Student: The target is a bacterial excisionase family DNA binding protein: MKLLTVQDVADAMKVSEKTVRRLIKRGDLAAYKVGERGQLRVKECDLEGYLEAQRVEVGSTGEANAEGTESGE

The starting nanobody, numbered sequentially along its chain, is: QLQLVESGGGLVQAGGSLRLSCTASGSDDNMGWFRQGPGKEREFVAVILSKIDLAYYVDSVKGRFTISRDNAKNTLYLQMNSLKSEDTAVYYCAAIESMLRRQPDYWGKGTRVTVSS

Structure prediction before any mutation:
């Protein structure tokens, strides 16, 4: 079982640590507190499961609710 | 500029194997393979995260396909074993700048794989 830090997850996903913490807070990505300071760790299998549960939306759902907006990616 | 160049597609008998390659110049992005079968939408096949060497797959190919990456050559591979007729599709290499959206940012032109029974 490989444990990842929030930074490890952020680097792997190419997102900010703030984004990773938001995913954890929402319950989308499981995380565990470890050590005396309660540092967050993510099991590699849980990251894999999160990514597998996300559908790749090839154009069709990227425009599902906000067509004509170019803000963000 | 990022350019994705696939190769390795072809005609193969069911039960056979094929290895796809994708050369991705100038990219550290996470990489994946997608495919579009006849009359179907383009679908996810496999992704590999470059930083932590984690790969994941669509259920229908688990145990049969292996995604890998040669970081020194910046080349992505998809080893396809035990091919079935349902694997017939155009296979696309893709680069993903952020996994948050799960939308590829760059696509190759595709390489056709045909599995005959």
């Amino acid at each position: 079982m490989k444990l990842l830090t929030v930074q490890d997850v952020a680097d792997a996903m190419k997102v900010s640590e703030k984004t990773v913490r938001r995913l954890i807070k929402r319950g989308d990505l499981a995380a565990y507190k470890v050590g005396e300071r309660g540092q967050l760790r993510v099991k590699e299998c849980d990251l894999e499961g999160y990514l597998e549960a996300q559908r790749v939306e090839v154009g069709s759902t990227g425009e599902a609710n906000a067509e004509g907006t170019e803000s963000g990616e | 500029q990022l350019q994705l160049v696939e190769s390795g597609g072809g005609l193969v008998q069911a039960g056979g194997s094929l290895r796809l390659s994708c050369t991705a110049s100038g990219s550290d992005d996470n990489m994946g393979w997608f495919r579009q079968g006849p009359g179907k939408e383009r679908e996810f096949v496999a992704v590999i995260l470059s930083k932590i060497d984690l790969a994941y797959y669509v259920d229908s190919v688990k145990g049969r396909f292996t995604i890998s990456r040669d970081n020194a050559k910046n080349t992505l591979y998809l080893q396809m074993n035990s091919l079935k007729s349902e694997d017939t599709a155009v296979y696309y290499c893709a680069a993903i700048e952020s996994m948050l959206r799960r939308q590829p940012d760059y696509w190759g032109k595709g390489t056709r794989v045909t599995v005959s029974s």

Tutor: All structures and binding outcomes here are predictions, with no measured affinities behind them.

Student: What does D28A do to the binder?

Tutor: Asp28 hydrogen-bonds through its backbone to target Lys14. The change is predicted to stabilize the complex, so this mutant becomes the reference, the design that later changes build on and are compared with. Ala28 has no lasting contact, but binder Asp29 now lies against Lys14, while binder Lys51 leaves target Asp11. The loop may settle better around Lys14.

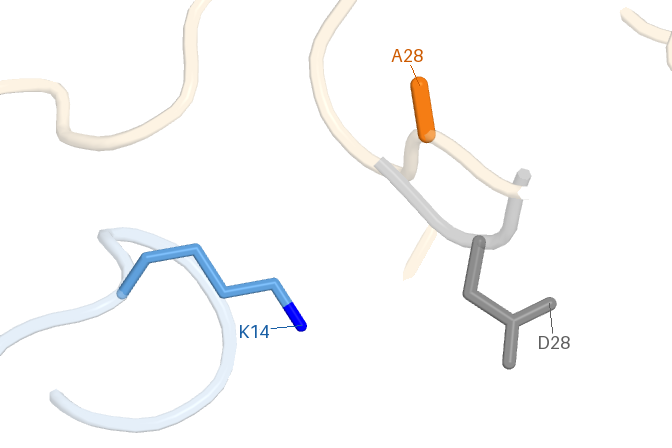
D28A beside target Lys14, with the old side chain gray, the new one orange and target residues blue. In every panel, a dashed line is a polar contact in that particular model; the description keeps to bonds found in a majority of the models.

Student: And S98N?

Tutor: Ser98 only grazes target Met13, Lys14 and Val15. The modelled interface improves, and the change is kept. Asn98 touches those residues just as lightly, but binder Leu100 gains packing against target Met13 and Tyr50. The benefit may therefore be indirect, coming from the shape of the loop.

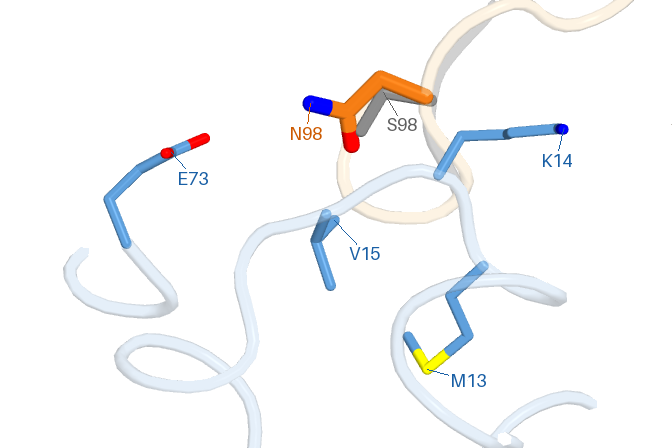
S98N with target Met13, Lys14 and Val15.

Student: What about Q103M?

Tutor: Gln103 has no consistent contact with the target. Predicted stability is essentially unchanged, so the reference stays. The binder shifts and Met103 meets target Val58 and Ala64, showing that added contacts need not bring a gain.

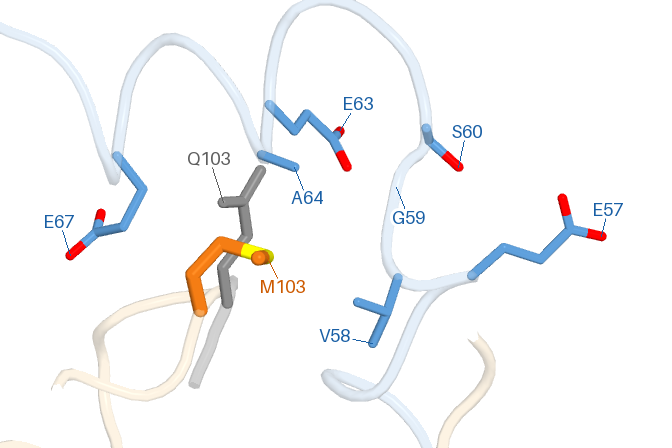
Q103M with nearby target residues, including Val58 and Ala64.

Student: How does N30M fare?

Tutor: Asn30 hydrogen-bonds to the backbone of target Ala12. Replacing it is expected to hurt badly, and Asn30 stays. The mutant cannot be placed reliably on the target. A methionine side chain cannot reproduce the amide's hydrogen bond, which probably helps anchor the binder.

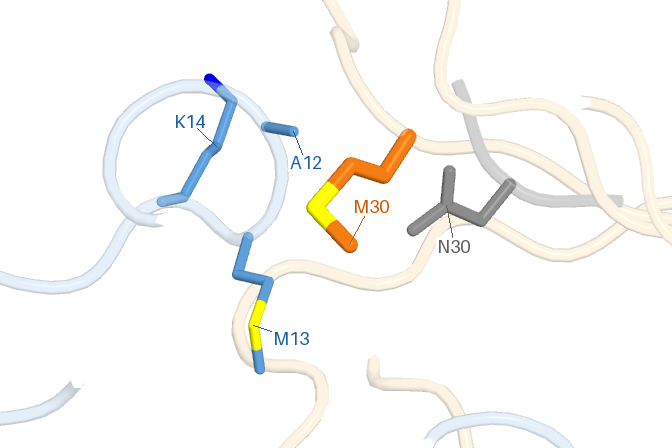
N30M near target Ala12, Met13 and Lys14.

Student: What happens with L49M/Q103W?

Tutor: Leu49 rests against target Ala12 and Leu51, while Gln103 has no regular partner. Together the changes are predicted to stabilize the complex, and both enter the reference. The binder repositions, and Met49 reaches target Met13 as well as Ala12 and Leu51, although binder Met99 leaves Leu51. Trp103 makes no persistent contact. A longer, flexible side chain at 49 may suit this hydrophobic patch, but neither change appears alone, so the credit cannot be assigned.

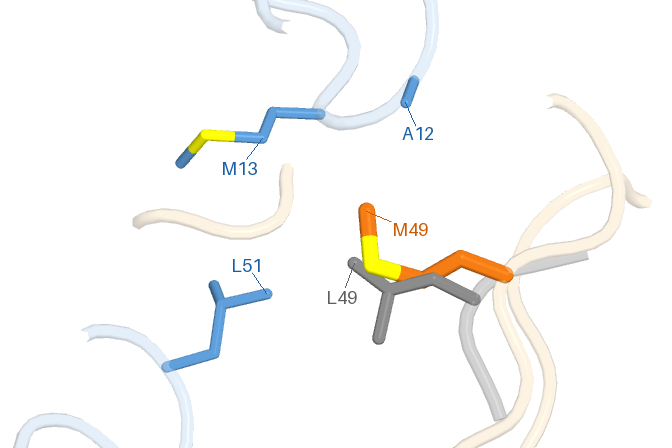
L49M with target Ala12, Met13 and Leu51.

Student: And L100F?

Tutor: Leu100 nestles against target Met13, Val15 and Tyr50. The modelled interface deteriorates sharply, so leucine is retained. No trustworthy binding arrangement emerges for the mutant. The rigid, larger ring may simply not fit where leucine does, although both are hydrophobic.

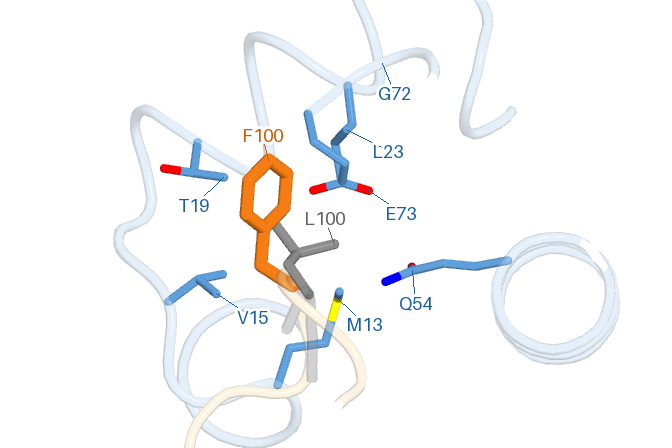
L100F laid onto the reference's pose, with target residues including Met13, Val15, Thr19 and Leu23.

Student: What does I96W do?

Tutor: Ile96 just brushes target Arg55. This change is expected to hurt and is dropped. Trp96 finds no stable partner. Binder Asn98 gains target Lys14 and Val15, and binder Met99 regains target Leu51, but binder Leu54 loses target Leu47, and binder Leu100 loses target Met13 and Tyr50. The bulky ring may disturb hydrophobic packing elsewhere.

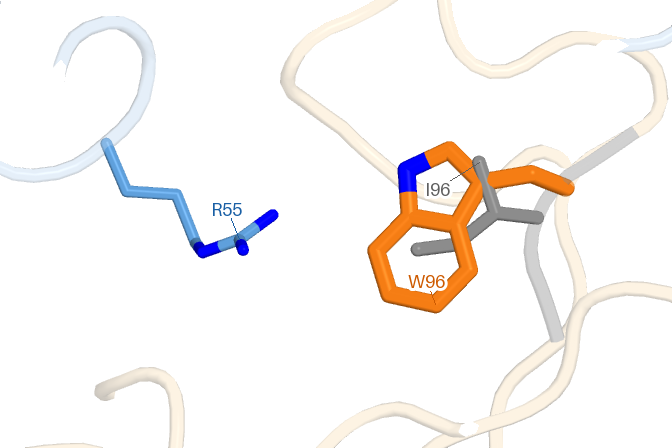
I96W beside target Arg55.

Student: How about I52M?

Tutor: Ile52 sits against target Leu4 and Ala12. Methionine is predicted to destabilize the complex severely and is not adopted. The mutant's placement is too uncertain to describe new contacts. Isoleucine's compact, branched shape plausibly fills this spot better than a long, flexible chain.

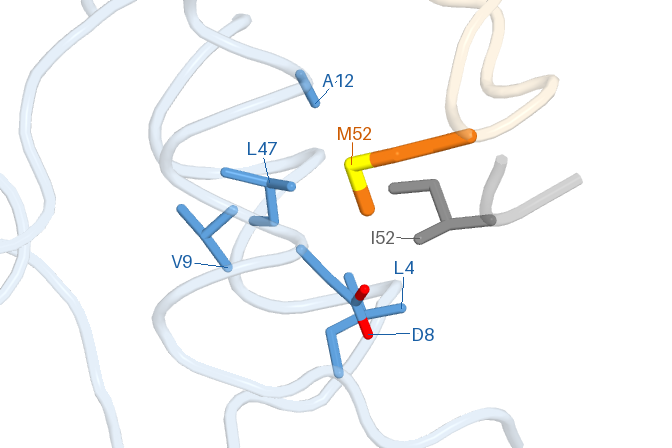
I52M among target Leu4, Asp8, Val9, Ala12 and Leu47.

Student: What follows from R101T?

Tutor: Arg101 makes only glancing contact with target Arg55. The modelled interface deteriorates, and the reference stands. Thr101 has no sustained contact, and the binder shifts. Its Leu100 trades target Met13 and Tyr50 for Thr19 and Leu23, and its Arg102 loses a backbone hydrogen bond to target Arg55. Arg101 may help hold its neighbours in position.

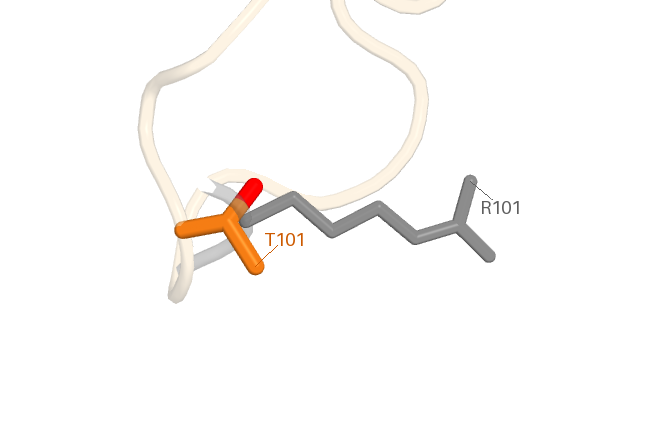
R101T, with no target residue near enough to be drawn.

Student: And E97D?

Tutor: Glu97 lightly touches target Met13 and Lys14. The change is expected to make little difference and is not carried forward. Asp97 touches them just as faintly, while binder Tyr56 loses its packing with target Glu48. Either length of acidic side chain seems acceptable here.

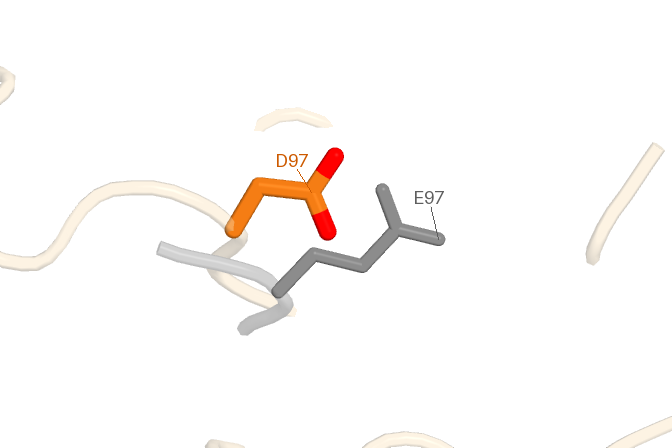
E97D, with no target residue within drawing range.

Student: How does L54S compare?

Tutor: Leu54 lies along a target helix, against Glu44, Leu47 and Glu48. Serine is predicted to destabilize the complex greatly, so it is discarded. Ser54 hydrogen-bonds to Glu44 and Glu48 but loses Leu47, and some packing appears elsewhere. The likely lesson is that exposed hydrogen bonds, which compete with water, repay little of the lost hydrophobic contact.

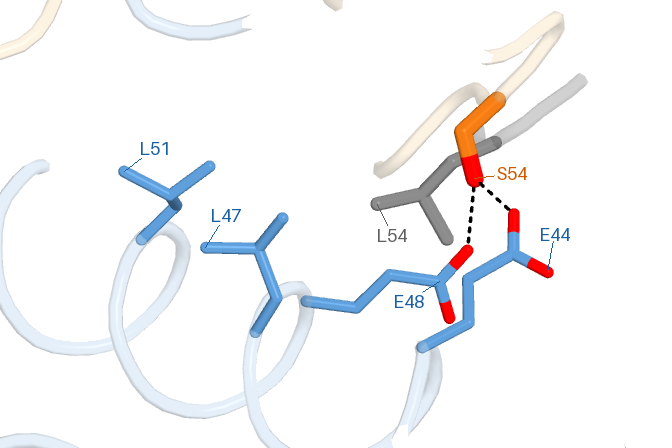
L54S with target Glu44, Leu47, Glu48 and Leu51.

Student: What about R101Y?

Tutor: The reference's Arg101 again only skims target Arg55. Tyrosine is expected to hurt a great deal and is left out. Tyr101 has no steady partner, and binder Leu100 loses target Tyr50 while gaining Thr19 and Leu23. This resembles the threonine mutant and again suggests that arginine supports the loop, though the contacts do not explain the larger penalty.

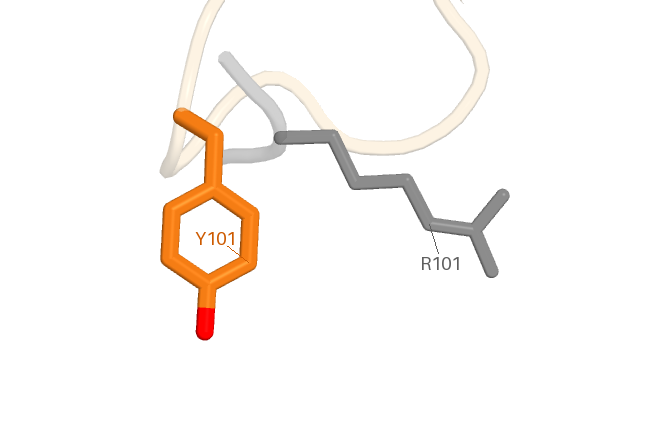
R101Y, with no target residue close enough to show.

Student: What does M49I do?

Tutor: Met49 spans target Ala12, Met13 and Leu51. The modelled interface deteriorates markedly, so methionine remains. Ile49 keeps only Ala12. Binder Met99 picks up target Leu51, but binder Leu54 loses target Leu47. Isoleucine branches close to the backbone and probably cannot bridge from Ala12 to Leu51 as both leucine and methionine do.

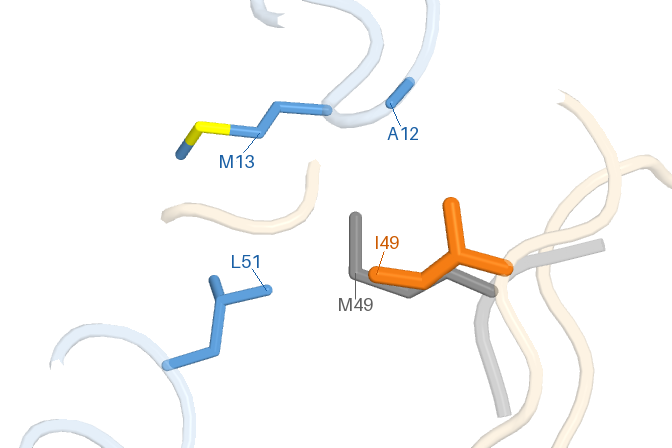
M49I with target Ala12, Met13 and Leu51.

Student: And L54F?

Tutor: Leu54 contacts target Glu44, Leu47 and Glu48. The ring is predicted to destabilize the complex strongly and is not kept. Phe54 still meets the glutamates but misses Leu47. Binder Arg102 loses its backbone hydrogen bond to target Arg55, while binder Trp103 gains target Glu70. Hydrophobicity alone seems insufficient without a shape that reaches Leu47.

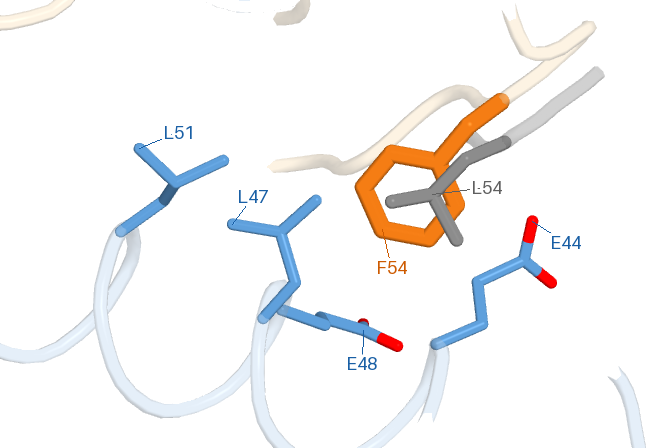
L54F with target Glu44, Leu47, Glu48 and Leu51.

Student: What happens with L54I/Y56A?

Tutor: Leu54 covers target Glu44, Leu47 and Glu48, and binder Tyr56 continues along the helix over target Glu48, Leu51, Glu52 and Arg55. The pair is expected to hurt severely, and neither change is retained. Ile54 misses Leu47, and Ala56 keeps only Leu51 and Glu52. New contacts elsewhere, including a backbone hydrogen bond from binder Arg101 to target Arg55, apparently do not compensate. Reduced coverage of the helix is a likely cause, but the blame cannot be divided between the changes.

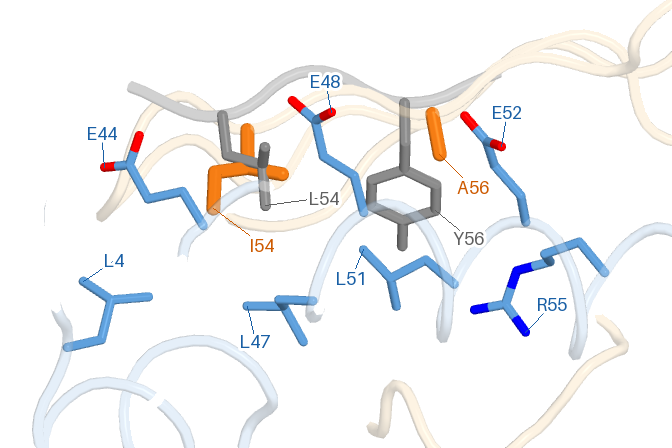
L54I/Y56A with target residues including Glu44, Leu47, Glu48, Leu51, Glu52 and Arg55.

Student: How about Y56F?

Tutor: Tyr56 lies across target Glu48, Leu51, Glu52 and Arg55. The modelled interface holds about level, and the reference keeps tyrosine. Phe56 preserves that packing, and binder Met99 and Arg101 gain backbone hydrogen bonds to target Arg55. The ring appears to do the work, with the hydroxyl dispensable.

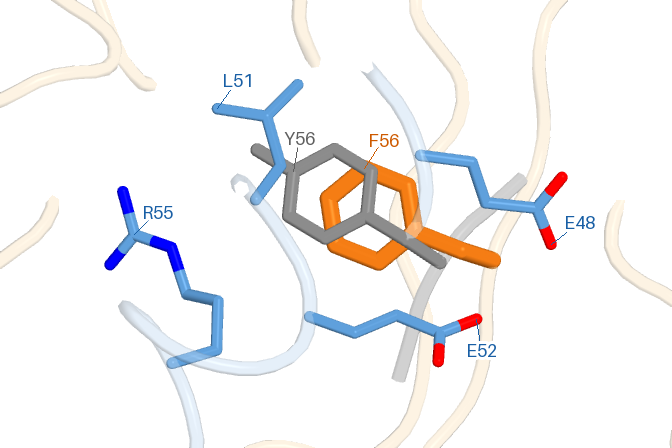
Y56F with target Glu48, Leu51, Glu52 and Arg55.

Student: Which design ranks best overall?

Tutor: The one carrying D28A/L49M/S98N/Q103W. It is predicted to form a far more stable complex than the starting nanobody, with moderate confidence in the modelled interface. Its sequence is: QLQLVESGGGLVQAGGSLRLSCTASGSADNMGWFRQGPGKEREFVAVIMSKIDLAYYVDSVKGRFTISRDNAKNTLYLQMNSLKSEDTAVYYCAAIENMLRRWPDYWGKGTRVTVSS

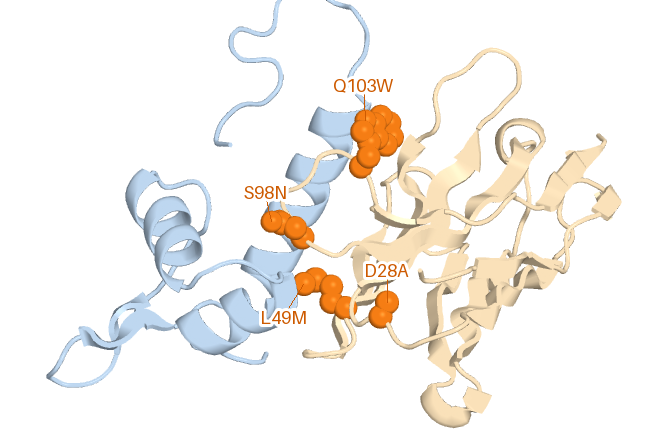
The whole final complex, with the target pale blue, the binder pale orange and side chains that differ from the start as orange spheres.

Student: So what does this target want from a binder?

Tutor: The predictions favor closely fitted hydrophobic side chains. On the binder, that means methionine at 49 across target Ala12, Met13 and Leu51, isoleucine at 52 against target Leu4 and Ala12, and leucine at 54 reaching target Leu47. They also favor a tyrosine or phenylalanine ring at 56 along the helix, and leucine at 100 against target Met13, Val15 and Tyr50.

Around that core, they favor binder Asn30 hydrogen-bonding to the backbone of target Ala12. The best model also pairs the backbones of binder Met99 and target Met13, with salt bridges from binder Asp29 to target Lys14 and binder Lys62 to target Glu52. Binder Ala28, Asn98 and Arg101 are preferred despite little direct contact, perhaps because they position their neighbours.

The predictions argue against bulky rings at binder positions 54, 96, 100 and 101, serine at 54, threonine at 101 and methionine at 30. They also warn against treating hydrophobic residues as interchangeable: methionine is strongly favored over isoleucine at 49, and the reverse holds at 52.